Engineer: The target is an HK97 gp10 family phage protein: MANKISIDDLAKTIESEVRNWTKDVVDDIDDIKKDITKNGVKRLRGSSPKRTGDYAKNWTSQKLKNGDQVIYQKSPTYRLTHVLEKGHAKRKGGRVAPKVHIAPVEEELVSNYISRVEKRLSQ

The starting minibinder is: NPNPNAAVVLPDYSKEIKVLEKAPKGGAKIAKAAKSKRKYGRSKKGERKVLRNFIKLVRKKYGNSKSKIARKTAARLIRYYRKAIRAL

Predicted complex (target, then binder):
Amino acid sequence: MANKISIDDLAKTIESEVRNWTKDVVDDIDDIKKDITKNGVKRLRGSSPKRTGDYAKNWTSQKLKNGDQVIYQKSPTYRLTHVLEKGHAKRKGGRVAPKVHIAPVEEELVSNYISRVEKRLSQ
Amino acid sequence: NPNPNAAVVLPDYSKEIKVLEKAPKGGAKIAKAAKSKRKYGRSKKGERKVLRNFIKLVRKKYGNSKSKIARKTAARLIRYYRKAIRAL
């Protein structure tokens, strides 16, 4: 028995199913962001130098208005981030060596994020 | 003013994904115009042609996207249109 599906009904069905799929994917990516962010803050606390007081404890996160999820260092200890990560020259000569604690964590978190998003888009 | 100091940024892809919602709307406009003229035949051949044109538009718009995520989203939508063609 042939079903005569009008093109109008087919277009409505496709529009609805595309809208549902995109909503579900966006919601699932938000969950991925939250999961990676929670883990990332914890990992940055673990990888941070401890001898600088509250620095290691001052990692936090925020969702920006544009939807981006960020991990950042709170005030006032955010001022230490560059000096610790990159090292710096001493006034009297010589150099304070870098204490790399952000770059490897960032690389892994972003890689994991993209991988999980691409996997979700394939499902 | 906190965000220039972000150590990690997980970019949002909602805009890239939601842009694909616009492709079916082009088909809805064509279908609405065809519906208003019941004198024009609606055939399976015509309906398949409309869906194939949507596939072409998605490929043209996103087939060379620098974003791998946009390409994968487009590929999912194309599979969906092919399934709809087979159902006709």

Where do they meet?

Analyst: All structures and binding outcomes here are computed predictions, not measurements. The binder's short strand, A7 to L10, pairs with the target's strand at Q69 and I71. Its helices cover a largely hydrophobic surface including target I7, I14, V18, W21 and L121. Each design edits the best binder so far, called the reference.

Engineer: What about V to I at position 8 and Y to F at position 80?

Analyst: Strand residue V8 touches target I71, E106 and L109, and Y80, in helix 4, touches target E17 and V18. Predicted affinity is about unchanged. I8 trades target L109 for V105, and F80 adds target W21. Both edits probably preserve the existing packing, and neither is kept.

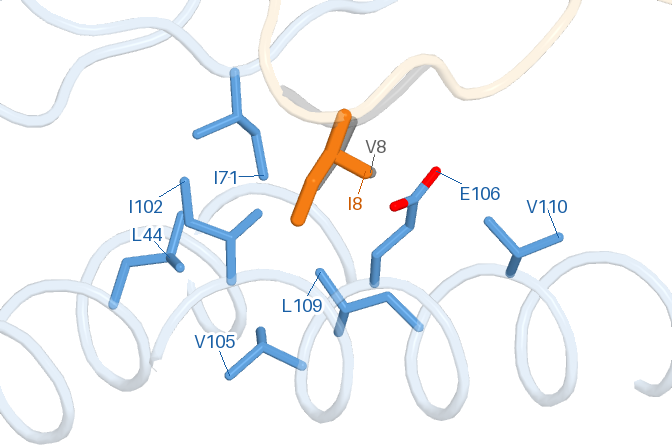
V to I at position 8 near target I71, V105 and E106, with the old side chain gray, the new orange and target residues blue. Throughout, dashed lines are the polar contacts of just the one model drawn; the description keeps to bonds found in a majority of the models.

Engineer: And I to M at position 17 with I to L at position 69?

Analyst: I17, in helix 1, contacts target T22, V26 and L121, and I69, in helix 4, shares that leucine. Predicted affinity decreases. No reliable pose emerges, so contacts cannot explain why.

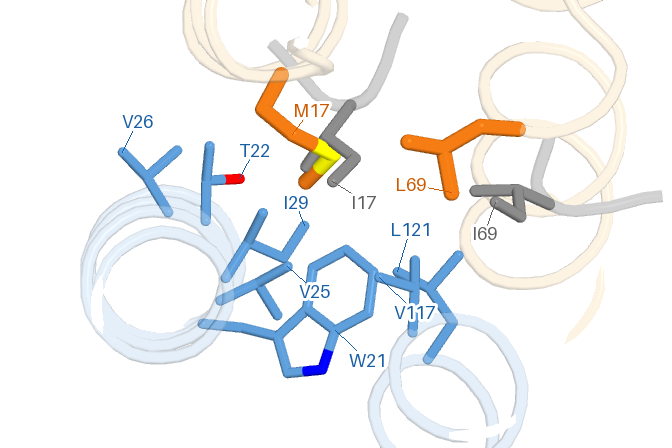
I to M at position 17 and I to L at position 69, near target T22, V26 and L121.

Engineer: A to K at position 28, K to L at position 35 and Y to F at position 80?

Analyst: A28, in helix 2, grazes target A11 and E15, loop residue K35 forms a salt bridge with target D8, and Y80 meets target E17 and V18. Predicted affinity holds roughly steady, so the reference stays. The bridge disappears, perhaps offset by K28, L35 and F80 resting on target A11, I7 and W21, respectively.

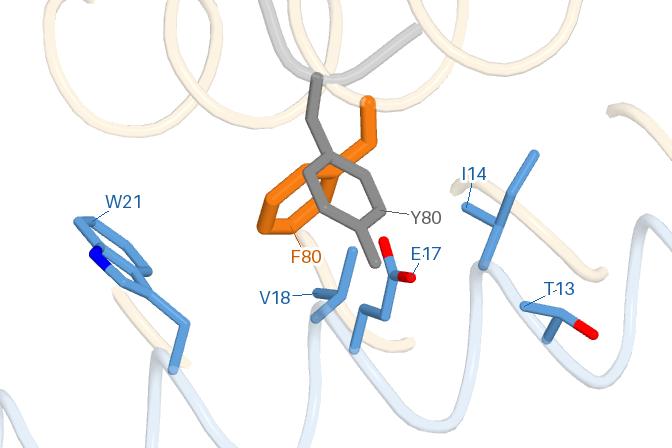
Y to F at position 80, near target E17, V18 and W21.

Engineer: What of N to Q at position 5, A to L at position 7 and E to K at position 21?

Analyst: Loop residue N5 touches target Y78, A7 sits against target W59 and I102, and E21, in helix 1, hydrogen-bonds to target T22. Predicted affinity decreases, and the pose is uncertain. Leucine might crowd the strand pairing, but no edit is isolated.

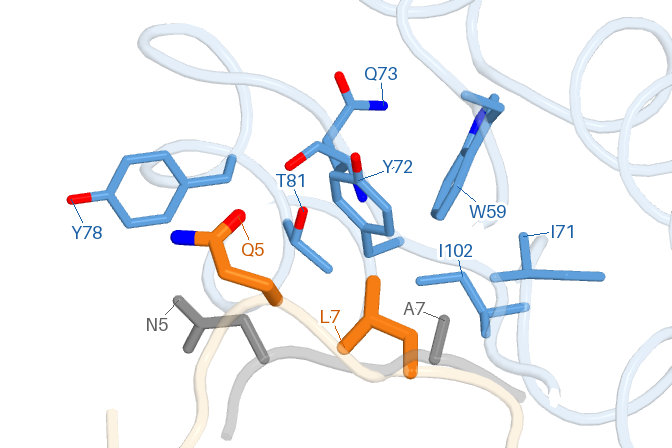
A to L at position 7 and N to Q at position 5, near target W59, Y78 and I102.

Engineer: K to S at position 35, E to D at position 47 and A to G at position 84?

Analyst: K35 pairs with target D8, E47 in helix 3 touches target I7, and A84 in helix 4 brushes target L10 and I14. There is little change in predicted affinity, and nothing is kept. D47 retains target I7, which binder L51 now also reaches. The lost salt bridge again seems dispensable.

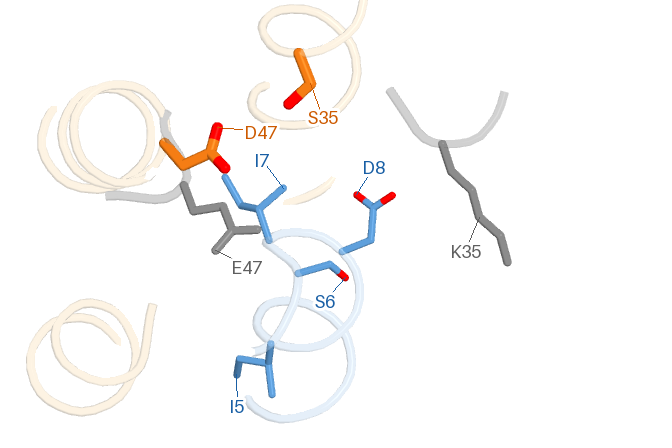
E to D at position 47 and K to S at position 35, near target I7 and D8.

Engineer: How about V to I at position 8, T to A at position 73 and L to F at position 77?

Analyst: V8 meets target I71, E106 and L109. In helix 4, T73 touches target W21 and L77 touches target V18. Predicted affinity increases greatly, making this the reference. I8 reaches target V105, A73 keeps target W21, and F77 spans target V18 and W21. An aromatic ring beside a smaller neighbour may fit that tryptophan better, though the edits share the credit.

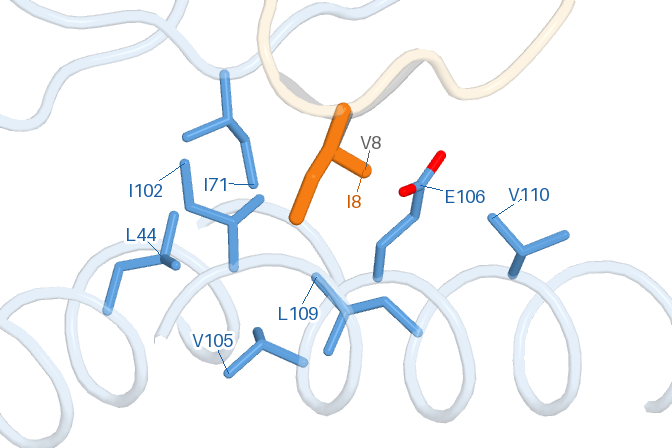
V to I at position 8, near target I71, V105 and L109.

Engineer: I to M at position 17, K to L at position 49 and I to L at position 69?

Analyst: I17 lies against target T22, V25, V26 and L121, and I69 against target L121. K49, in helix 3, has no stable partner. Predicted affinity decreases sharply, with no dependable pose. The two isoleucine edits also appear in an earlier decrease, which casts suspicion on that pair.

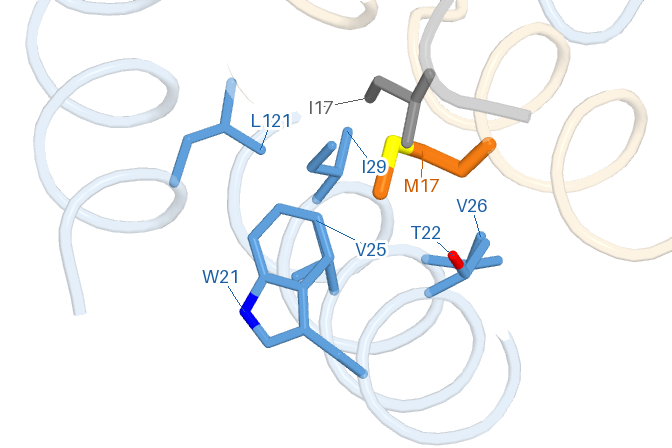
I to M at position 17, near target T22, V25 and V26.

Engineer: And R to M at position 42 with K to L at position 49?

Analyst: Loop residue R42 only skims target I5 and S6, and K49 lacks a lasting contact. Predicted affinity increases, and this becomes the reference. The binder shifts, placing L49 on target E118 and L121, while M42 just grazes the latter. Binder L10 gains target T37 and V110, and binder K25 pairs with target E15, although binder Y13 and I17 lose some packing. Removing the positive charges may let this region settle against hydrophobic surface, but the edits' effects cannot be separated.

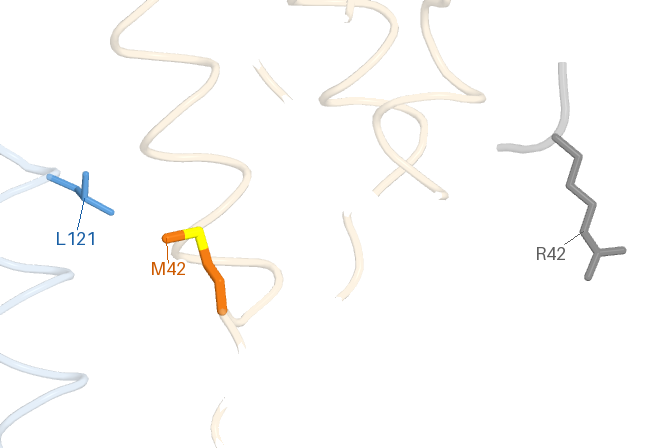
R to M at position 42 near target L121, with the old binder laid onto the new pose.

Engineer: L to Y at position 10, P to I at position 11 and S to I at position 14?

Analyst: Binder L10 nestles among target K33, I36, T37, V110 and Y113, its backbone bonded to target Q69. Loop residue P11 hydrogen-bonds through its backbone to target Y113, and S14, in helix 1, touches target V26. A large decrease in predicted affinity follows. The pose moves, Y10 lies on target D68, and binder I8 loses its backbone bond to target I71. The new isoleucines still touch target Y113 and V26. Tyrosine may be too bulky for the pocket.

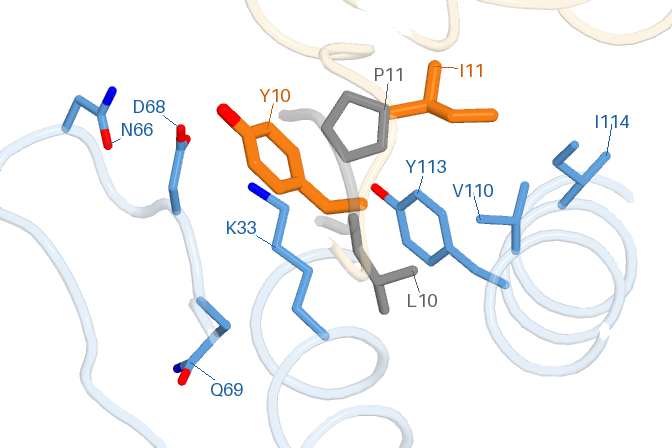
L to Y at position 10 and P to I at position 11, near target D68, Q69 and Y113.

Engineer: What about I to L at position 17, F to V at position 54 and I to V at position 69?

Analyst: I17 now touches target T22, F54 in helix 3 covers target V18 and W21, and I69 meets target I7 and L10. Predicted affinity decreases greatly. L17 moves to target V25 and V26, V69 touches target S6 and I7, and V54 keeps the same partners. Binder L10 loses target T37 and V110. Smaller or reshaped side chains may seat the helices less snugly.

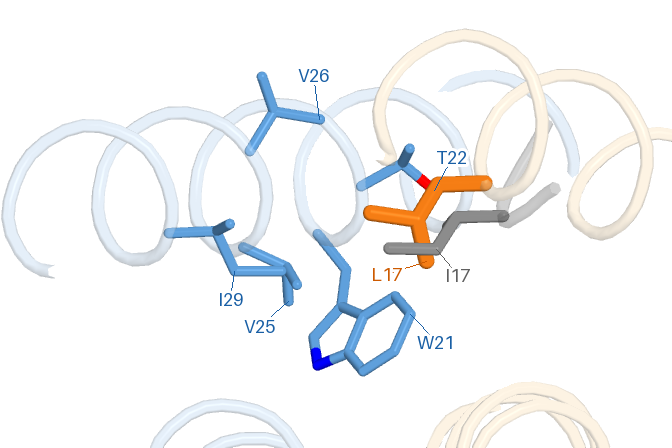
I to L at position 17, near target T22, V25 and V26.

Engineer: E to Y at position 21 and L to N at position 49?

Analyst: E21 rests on target V18 and R19 and hydrogen-bonds to target T22, while L49 covers target E118 and L121. Here predicted affinity decreases. Y21 adds target E15 but lacks the hydrogen bond, N49 meets target L121 and S122, and binder L10 loses part of its pocket. The missing bond and a polar amide against leucine could both contribute.

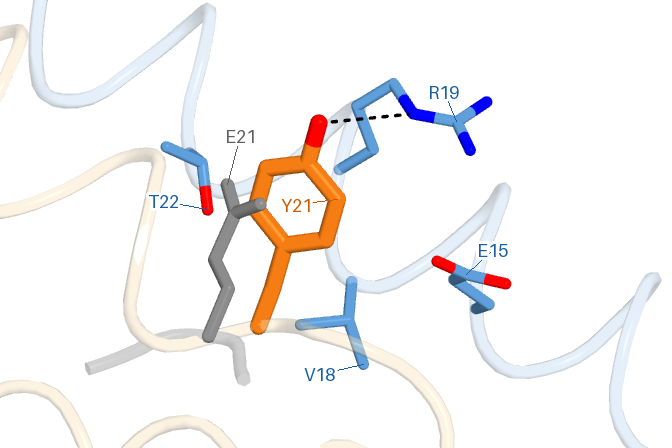
E to Y at position 21, near target E15, R19 and T22.

Engineer: And N to I at position 53 with A to L at position 70?

Analyst: N53, in helix 3, touches target W21 and hydrogen-bonds to the backbone of target L121. A70, in helix 4, meets target L10. Predicted affinity decreases steeply. Neither replacement keeps a consistent target contact. Isoleucine's side chain cannot hydrogen-bond, and leucine may not fit where alanine does.

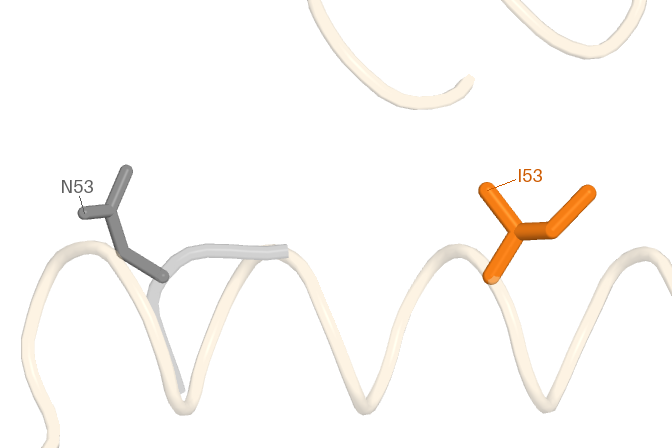
N to I at position 53, with the old binder laid onto the new pose and no target residue near enough to draw.

Engineer: E to T at position 21 and Y to R at position 40?

Analyst: E21 contacts target V18, R19 and T22. Loop residue Y40 hydrogen-bonds to target E106 and leans on target V110. The decrease in predicted affinity is large. T21 loses target R19 and the hydrogen bond to target T22. R40 pairs with target D68, but binder K25, R38 and K39 lose their salt bridges. Arginine may be competing with neighbouring R38 for the same partner.

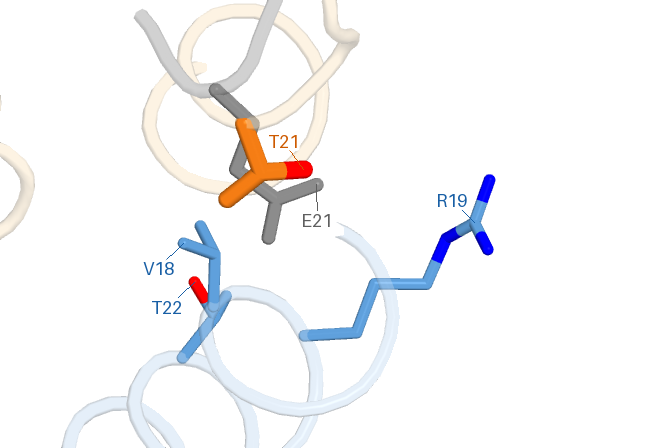
E to T at position 21, near target V18, R19 and T22.

Engineer: What of L to E at position 10 and D to K at position 12?

Analyst: Binder L10 fills the pocket by target I36 and Y113. Loop residue D12 forms a salt bridge with target K33 but lies near the like-charged target D30. Predicted affinity decreases greatly, leaving no trustworthy pose. Burying a charge and breaking the bridge probably outweigh any relief from repulsion.

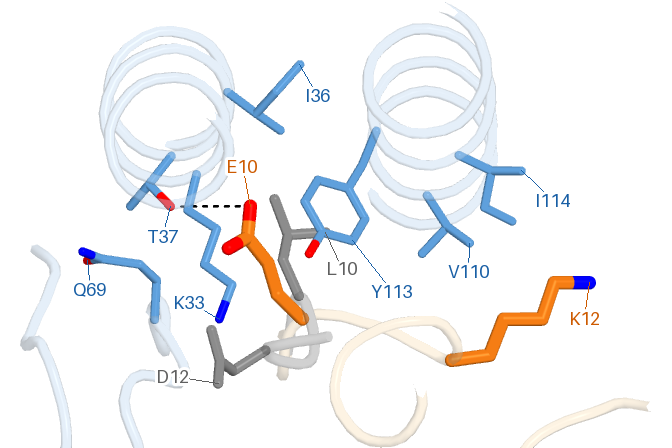
L to E at position 10 and D to K at position 12, near target K33, I36 and Y113.

Engineer: L to H at position 10 and S to I at position 14?

Analyst: Binder L10 occupies that same pocket, and S14 touches target V26. This design's predicted affinity decreases. Binder I14 keeps that contact, but H10 only brushes target T37, D68, Q69 and Y113, and binder N5, A6 and A7 lose packing. Histidine is plausibly too polar to anchor the strand.

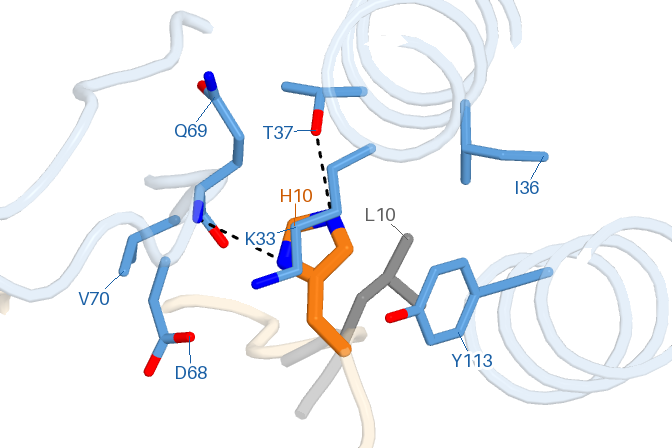
L to H at position 10, near target T37, Q69 and Y113.

Engineer: A to L at position 6 and L to D at position 10?

Analyst: Loop residue A6 touches target V70, and binder L10 sits among target I36, V110 and Y113. Predicted affinity decreases sharply, and the binder cannot be placed reliably. A short, charged aspartate likely suits the pocket poorly, though L6 may contribute.

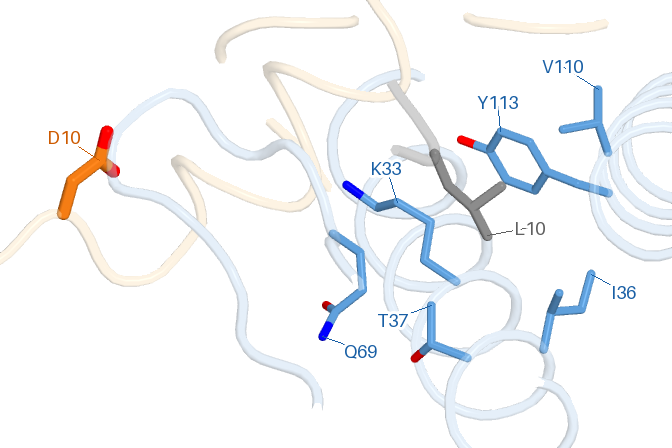
L to D at position 10 near target I36, V110 and Y113, with the variant laid onto the reference pose.

Engineer: Which design is best overall?

Analyst: The one carrying I8, M42, L49, A73 and F77, with a confidently modelled interface and predicted affinity far above the start: NPNPNAAIVLPDYSKEIKVLEKAPKGGAKIAKAAKSKRKYGMSKKGERLVLRNFIKLVRKKYGNSKSKIARKAAARFIRYYRKAIRAL

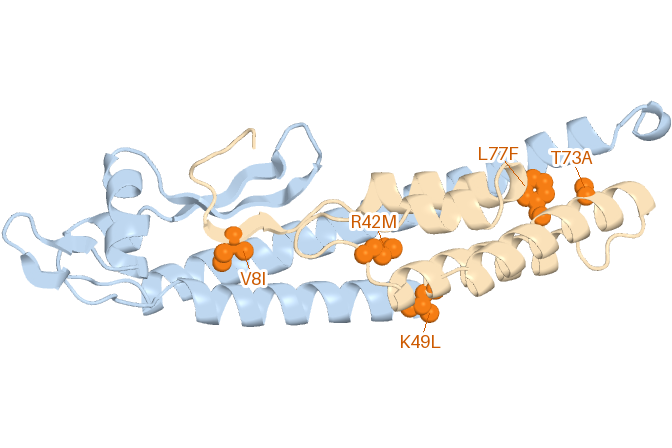
The final complex, with the target pale blue, the binder pale orange and side chains that differ from the start as orange spheres.

Engineer: What does this target want from a binder?

Analyst: The predictions favor a strand paired with target Q69 and I71, with a small residue at binder position 7, a branched hydrophobic one at 8, and leucine at 10 for the pocket by target I36, V110 and Y113. They also favor hydrophobic cover for the target's helices: binder L49 on target L121, F54 on target V18 and W21, and F77 on target I14. Polar partners complete the fit: binder D12 with target K33, E21 with target T22, Y40 with target E106, and N53 with the backbone of target L121.

Because the edits come in groups, single-position lessons are inferences. On the binder, the predictions argue against charged or aromatic residues at 10, replacing the isoleucines at 17 and 69 together, enlarging the alanines at 6, 7 and 70, and giving up the hydrogen-bonding side chains at 21, 40 and 53.